# Side-chain substitutions in a minibinder against a DUF952 protein

The target was a DUF952 domain-containing protein from Actinomycetota: MNAADDQPLFHAAMPDDWATAFETGEYTMSTRGQTLAEVGFIHLSTREQVEGTANRFYADVDQLVLLTIDPLKVPSEIKWEAPAPGVDTLFPHIYGPLPISAVITTNYWLRSIDADGAGWRLDDLA

The starting binder had 63 residues: MLDLEGLTREELLRVFAAFLAVAHALFHGDEPFTPEQRRLIAEQSRQISRAFAEERERARAAQ

The predicted pose of the binder on its target:
């Protein structure tokens, strides 16, 4: 399986979790409310996957910080794994902490509430 | 330091852009940040997030 090895990867972070990473130098949360220690990896997304992840896991959250990650700066192994047996779609997982130095950019992300309904859209990045 | 209370969306985006310039030195600079500087940056990140949440509430109430 090949997502391009040098393409940016993405993570939807709760704002307080991202703020805490500045104090420690490392981000250690996986999907909403799950720690690296609890699940063994940090769940990431491709650009094409991140809206779906945000809509699936953060539908009732009003704001996120979108982390754009350089996989070449991540010292821990990145494995591309299916979310469940029999599913062909692979997601990138970091098996270790994410150093803040691997984060290329951050964007403040507000959940859309326009006439088409609520949702997370990359076109709505601040 | 600007008072973030009551800022418009546009004003908050400018504050966020200024914050990112400071955070860039932490992310990509060669000089280590002290624990005190890291704590200050974390506090500023939280203040900005709260200000965006409050601006969203004001925008929602104005509809």
């Amino acid at each position: 399986m090949n997502a391009a090895d040098d393409q940016p990867l993405f993570h939807a972070a709760m704002p307080d979790d991202w703020a805490t990473a500045f104090e420690t130098g490392e981000y250690t949360m996986s999907t909403r409310g799950q720690t690296l220690a609890e699940v063994g990896f940090i769940h990431l997304s491709t650009r094409e996957q991140v809206e779906g992840t945000a809509n699936r896991f953060y539908a009732d959250v009003d704001q996120l910080v979108l982390l754009t990650i350089d996989p070449l700066k991540v010292p821990s192994e990145i494995k591309w794994e299916a979310p469940a047996p029999g599913v062909d779609t692979l997601f990138p997982h970091i098996y270790g902490p994410l150093p803040i130095s691997a984060v290329i950019t951050t964007n403040y992300w507000l959940r859309s509430i326009d006439a088409d309904g609520a949702g997370w859209r990359l076109d709505d990045l601040a | 330091m600007l008072d973030l209370e009551g800022l418009t969306r546009e004003e908050l985006l400018r504050v966020f852009a200024a914050f990112l310039a400071v955070a860039h030195a932490l992310f990509h600079g060669d000089e280590p940040f002290t624990p005190e500087q890291r704590r200050l940056i974390a506090e500023q990140s939280r203040q900005i997030s709260r200000a965006f949440a409050e601006e969203r509430e004001r925008a929602r109430a104005a509809q």

The site included a target helix bearing Trp18, Ala19, Phe22 and Glu23, a strand running through Thr106, Tyr108 and Leu110, and nearby loops. Two binder helices lay across it. All structures and outcomes here are model predictions, and experiments might show otherwise.

Each trial was compared with the parent sequence, meaning the best design up to that point. Mutations always refer to the binder.

## The interface rim and the binder's C-terminal end

Trial 1 placed p.Gln63Trp at the C-terminus and was predicted to be neutral. Glutamine had only grazed target Ile113, whereas tryptophan lay against both Ile113 and Asp114. The added contact brought no evident advantage, and the mutation was not kept.

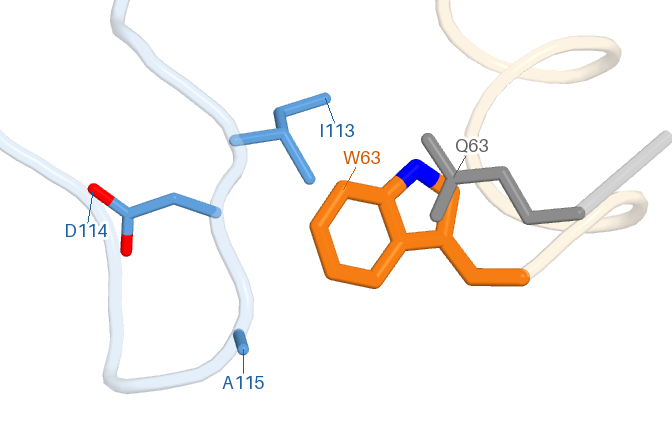
The p.Gln63Trp site with target Ile113, Asp114 and Ala115, showing the old side chain in gray, the new one in orange and target residues in blue. Each close-up shows one of several predicted models, with close polar atoms joined by dashes; only those that persist from model to model count as bonds in the text.

In trial 2, p.Arg38Tyr in helix 2 weakened the modelled interaction. Arginine had rested against target Glu23, while tyrosine could not be placed reliably, so the structural cause remained uncertain.

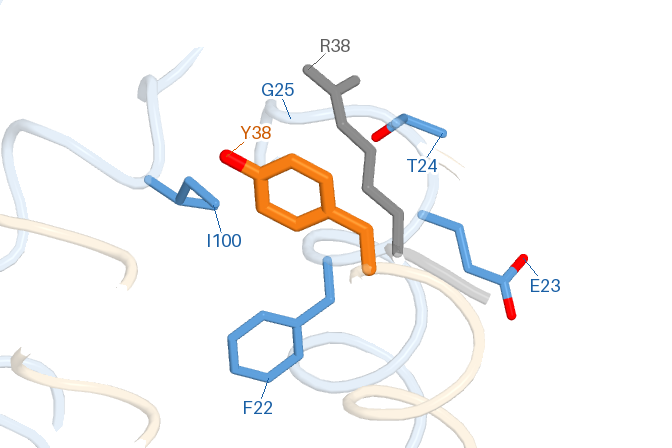
The p.Arg38Tyr site with target Phe22, Glu23 and Thr24.

Trial 3, p.His28Phe in helix 1, was also inferior by the score. Histidine had lightly brushed target Lys73, Ser101 and Val103. A purely hydrophobic ring may suit this partly polar edge less well, but its position was too uncertain to tell.

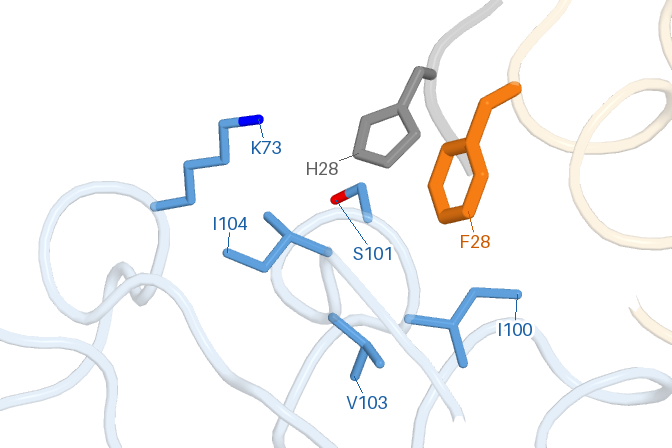
The p.His28Phe site with target Lys73, Ser101 and Val103.

With p.Arg56Ile in helix 2, trial 4 improved the modelled interface. Arginine had hydrogen-bonded to the backbone of target Arg111, but had also brought two positive charges together. Isoleucine gave up the bond and still packed against target Asp62, suggesting that relief from repulsion outweighed the loss. This variant became the parent sequence.

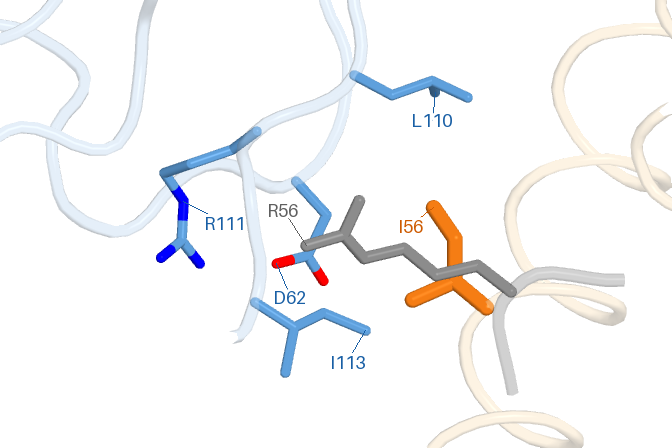
The p.Arg56Ile site with target Asp62 and Arg111.

## The target strand around Thr106 and Tyr108

Trial 5 introduced p.Leu13Glu into helix 1, and the variant was predicted to bind far worse. Glutamate retained leucine's contact with target Ala126 and reached target Leu110, while binder Phe16 lost target Asn107. Placing a charge against nonpolar side chains probably cost more than was recovered by a new hydrogen bond from binder His24 to the backbone of target Ile104.

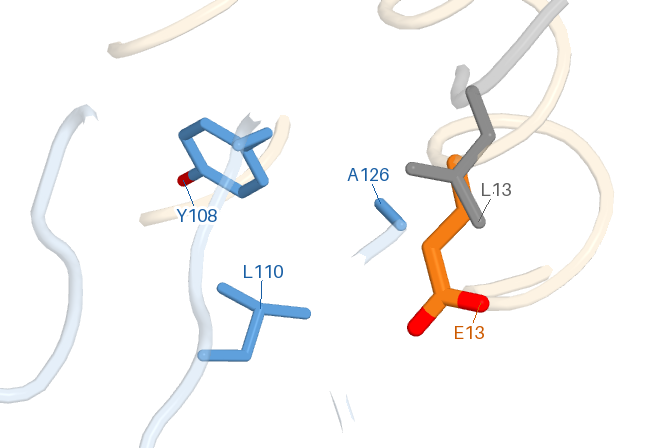
The p.Leu13Glu site with target Tyr108, Leu110 and Ala126.

The helix 2 mutation p.Phe52Ser, in trial 6, was predicted to be deleterious. Phenylalanine had covered target Tyr108 and Leu110. Serine instead hydrogen-bonded to target Gln63 and Tyr108, and packing shifted along helix 1. The polar bonds apparently could not replace a broad aromatic surface.

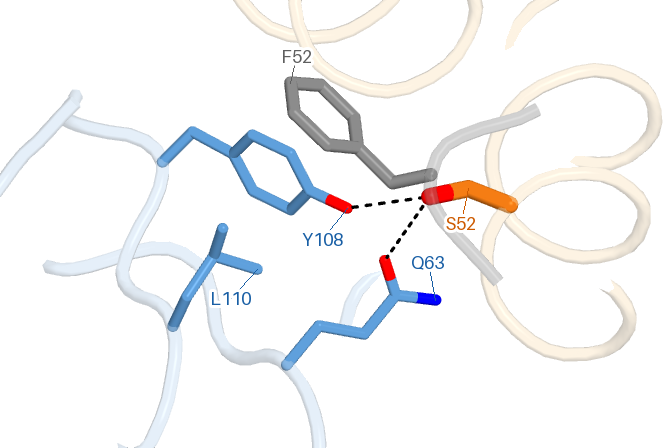
The p.Phe52Ser site with target Gln63, Tyr108 and Leu110.

Trial 7 combined p.Leu13Lys and p.Phe16Leu in helix 1, and the modelled interface deteriorated. Lysine still touched target Ala126, but where phenylalanine had spanned target Thr106, Asn107 and Tyr108, leucine reached only Tyr108. The new charge, the smaller side chain or both could have been responsible.

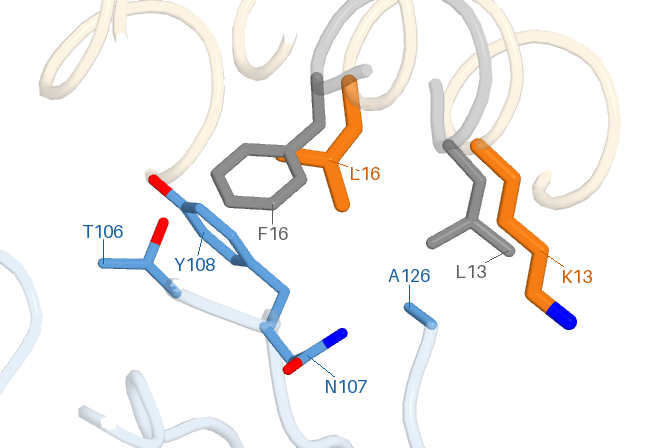
The p.Leu13Lys and p.Phe16Leu sites with target Thr106, Asn107, Tyr108 and Ala126.

In trial 8, p.Phe52Val made the modelled interaction weaker. Valine met target Gln63 in place of Tyr108 and Leu110, and binder Leu13 switched from target Ala126 to that vacated pair. Together with the serine result, this suggested that position 52 needed the ring's size and shape as well as its hydrophobicity.

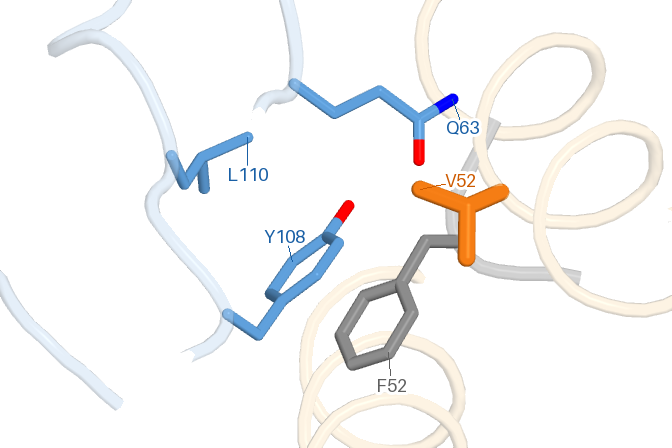
The p.Phe52Val site with target Gln63, Tyr108 and Leu110.

Trial 9 introduced p.Leu20Glu into helix 1, and the variant was predicted to bind far better. Leucine had scarcely reached target Thr105 and Thr106. Glutamate packed against Thr106 and hydrogen-bonded to both it and target Trp18. Unlike at position 13, the carboxylate found hydrogen-bond donors, which probably repaid the cost of shedding water. The mutation joined p.Arg56Ile in the parent sequence.

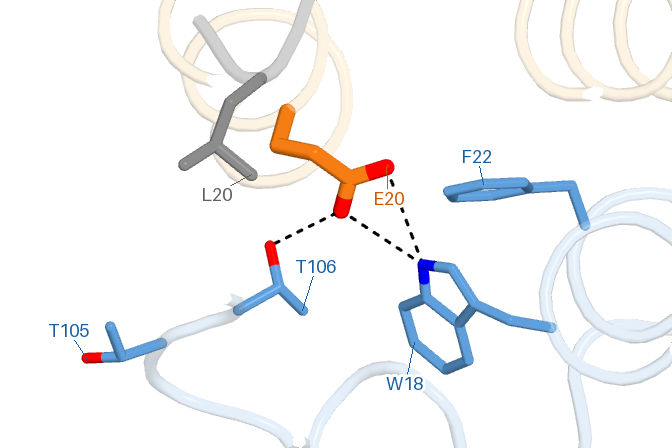
The p.Leu20Glu site with target Trp18, Thr105 and Thr106.

## The target helix and its neighboring strand

In trial 10, p.Ala42Leu in helix 2 was predicted to be strongly deleterious. Alanine had sat against target Glu23, whereas leucine met target Ala19. Binder Ser45 lost target Ala19 and Phe22, and binder Phe19 also lost Phe22, as though the extra bulk had wedged the surfaces apart.

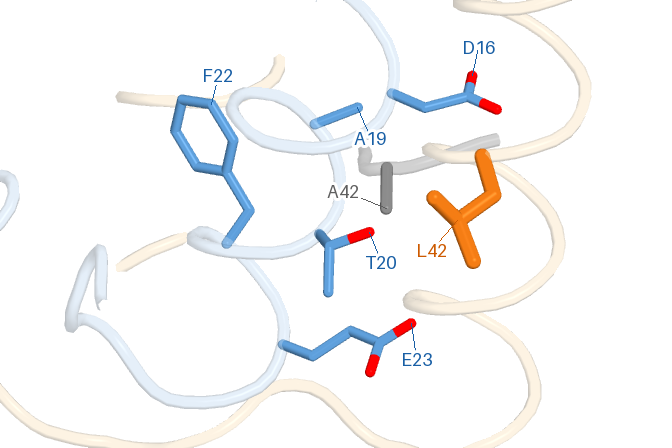
The p.Ala42Leu site with target Ala19, Phe22 and Glu23.

Trial 11 tested p.Phe16Val, and the modelled interaction became much weaker. Of the ring's contacts with target Thr106, Asn107 and Tyr108, valine kept only the last. Hydrogen bonds from binder Glu20 to target Trp18 and from binder Ser49 to target Tyr108 also disappeared. The ring therefore seemed to support the surrounding interface as well.

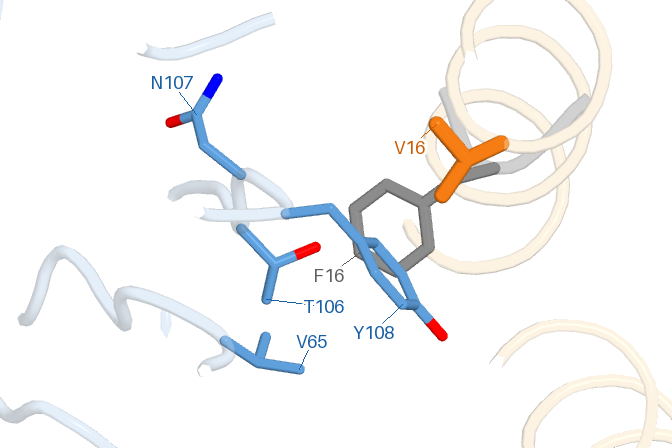
The p.Phe16Val site with target Val65, Thr106, Asn107 and Tyr108.

The p.Ser45Tyr variant of trial 12, altered in helix 2, was inferior by the score. Tyrosine kept serine's contacts with target Ala19 and Phe22 and added Trp18, but binder Glu20 lost its hydrogen bonds to target Trp18 and Thr106. The large ring probably gained its packing at the expense of that polar network.

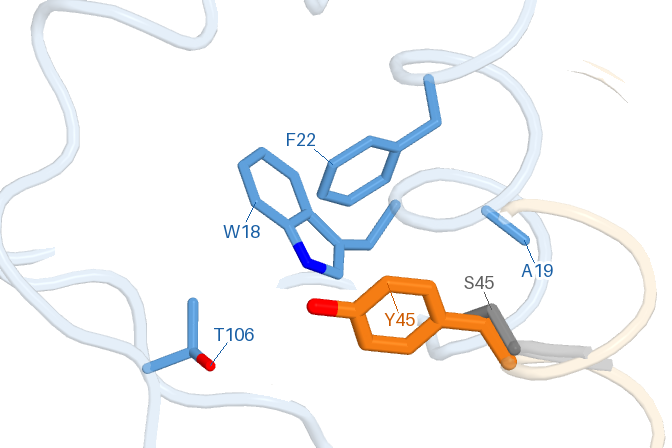
The p.Ser45Tyr site with target Trp18, Ala19, Phe22 and Thr106.

Trial 13 reversed a charge on helix 2 with p.Arg39Glu, leaving predicted binding about the same. Arginine had only skimmed target Glu23, and glutamate had no persistent partner, consistent with a peripheral position. The parent sequence was retained.

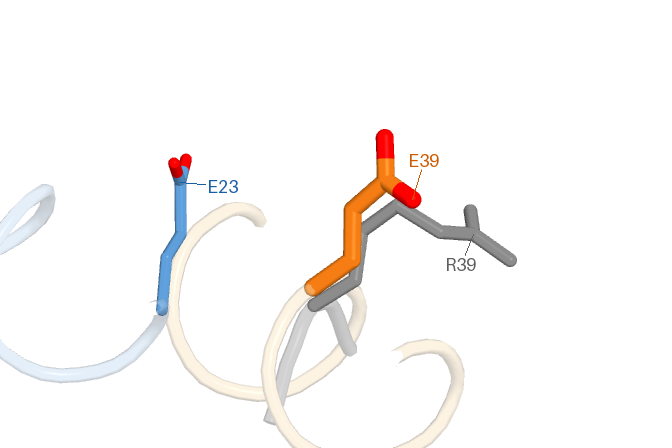
The p.Arg39Glu site with target Glu23.

With p.Glu20Tyr in trial 14, the modelled interface deteriorated. Tyrosine lay against target Thr105 and Thr106 but lacked glutamate's hydrogen bonds to target Trp18 and Thr106. As with the original leucine, contact without those bonds appeared less valuable.

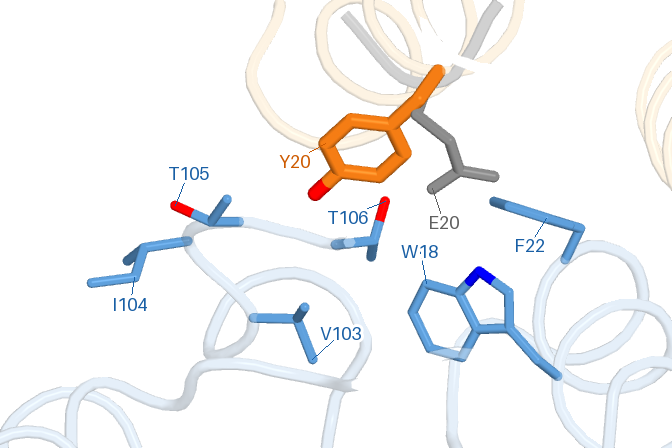
The p.Glu20Tyr site with target Trp18, Thr105 and Thr106.

## The surface around target Phe22 and Val103

Trial 15, p.Arg38Asn, was predicted to be neutral and was not carried forward. Asparagine preserved the packing against target Glu23. Positive charge thus seemed dispensable here, and its loss alone was unlikely to explain the earlier tyrosine result.

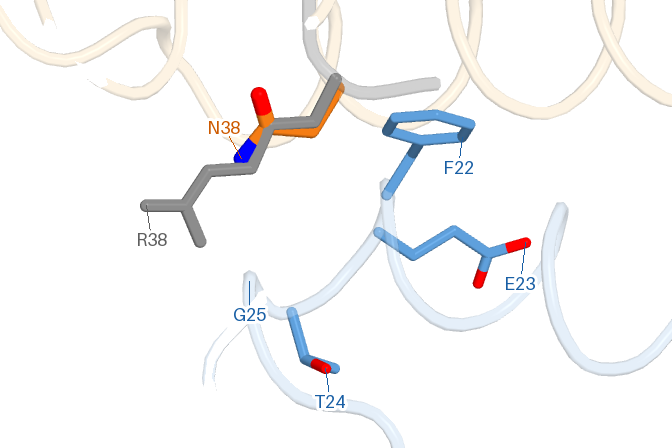
The p.Arg38Asn site with target Phe22, Glu23 and Thr24.

In trial 16, p.His24Trp in helix 1 scored about level with the parent sequence, which stayed in place. Histidine's hydrogen bond to the backbone of target Val103 gave way to a glancing contact, suggesting that this bond contributed little overall.

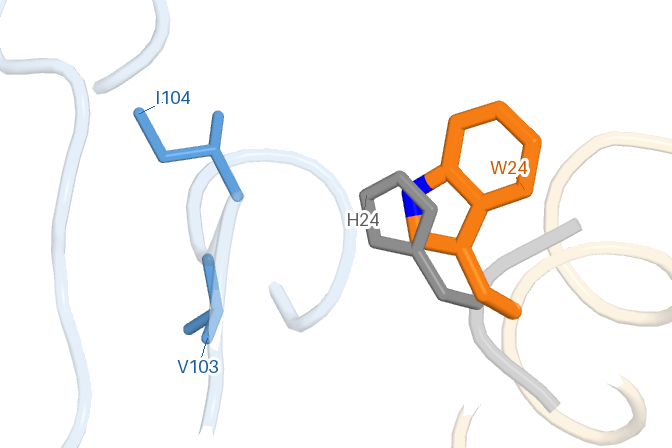
The p.His24Trp site with target Val103 and Ile104.

Trial 17 paired p.Phe19His in helix 1 with p.Phe33Pro in the connecting loop, and the modelled interaction grew stronger. Histidine only brushed target Phe22, where phenylalanine had packed, while binder Arg38 gained contact with that ring. Position 33 had no lasting target contact before or after. Proline may have stiffened the loop, but the contacts did not clearly explain the gain, and neither mutation was tested alone. Both were kept.

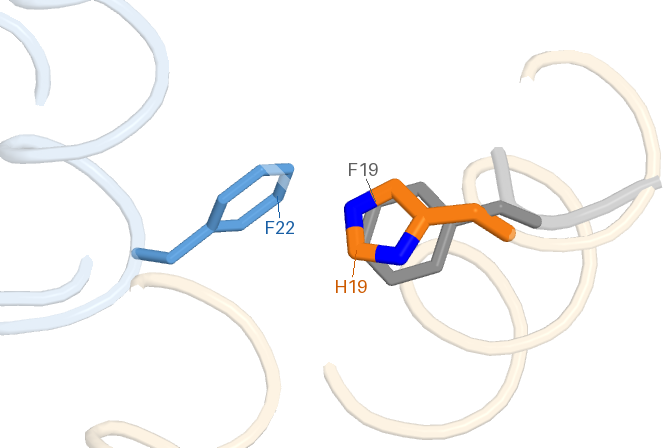
The p.Phe19His site with target Phe22.

## The interface as a whole

The best design carried p.Phe19His, p.Leu20Glu, p.Phe33Pro and p.Arg56Ile. Its interface was modelled with confidence, and it was predicted to bind far better than the starting binder.

Its sequence was: MLDLEGLTREELLRVFAAHEAVAHALFHGDEPPTPEQRRLIAEQSRQISRAFAEEIERARAAQ

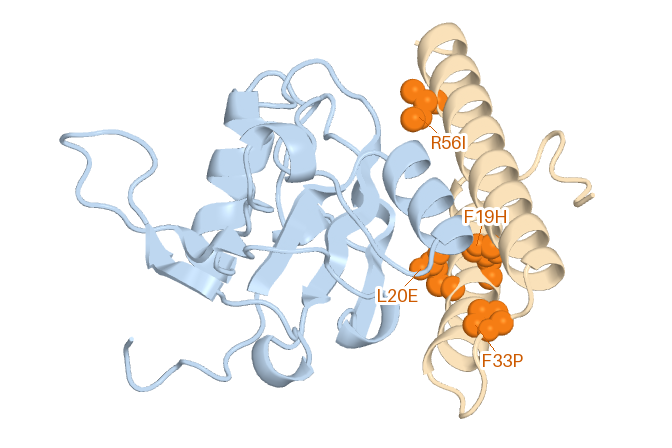
The final complex, with the target in pale blue, the binder in pale orange and side chains that differ from the start as orange spheres.

Along the target strand, the predictions favored aromatic rings at binder positions 16 and 52, both against target Tyr108, and a nonpolar residue at 13. At position 20 they favored glutamate, able to accept hydrogen bonds from target Trp18 and Thr106. Small side chains suited positions 42 and 45 against the target helix, and uncharged isoleucine suited position 56 near target Arg111. Binder His19 and Pro33 were supported only as a pair. Salt bridges from binder Arg46 to target Asp16 and Glu23, and from binder Arg60 to target Asp62, were present in the best design, though their value was untested.

The predictions argued against shrinking the aromatic rings at 16 and 52, placing glutamate among nonpolar neighbors at 13, or adding bulk at 42 and 45. At the rim, new aromatic residues were predicted to be neutral at 24 and 63 and deleterious at 28 and 38.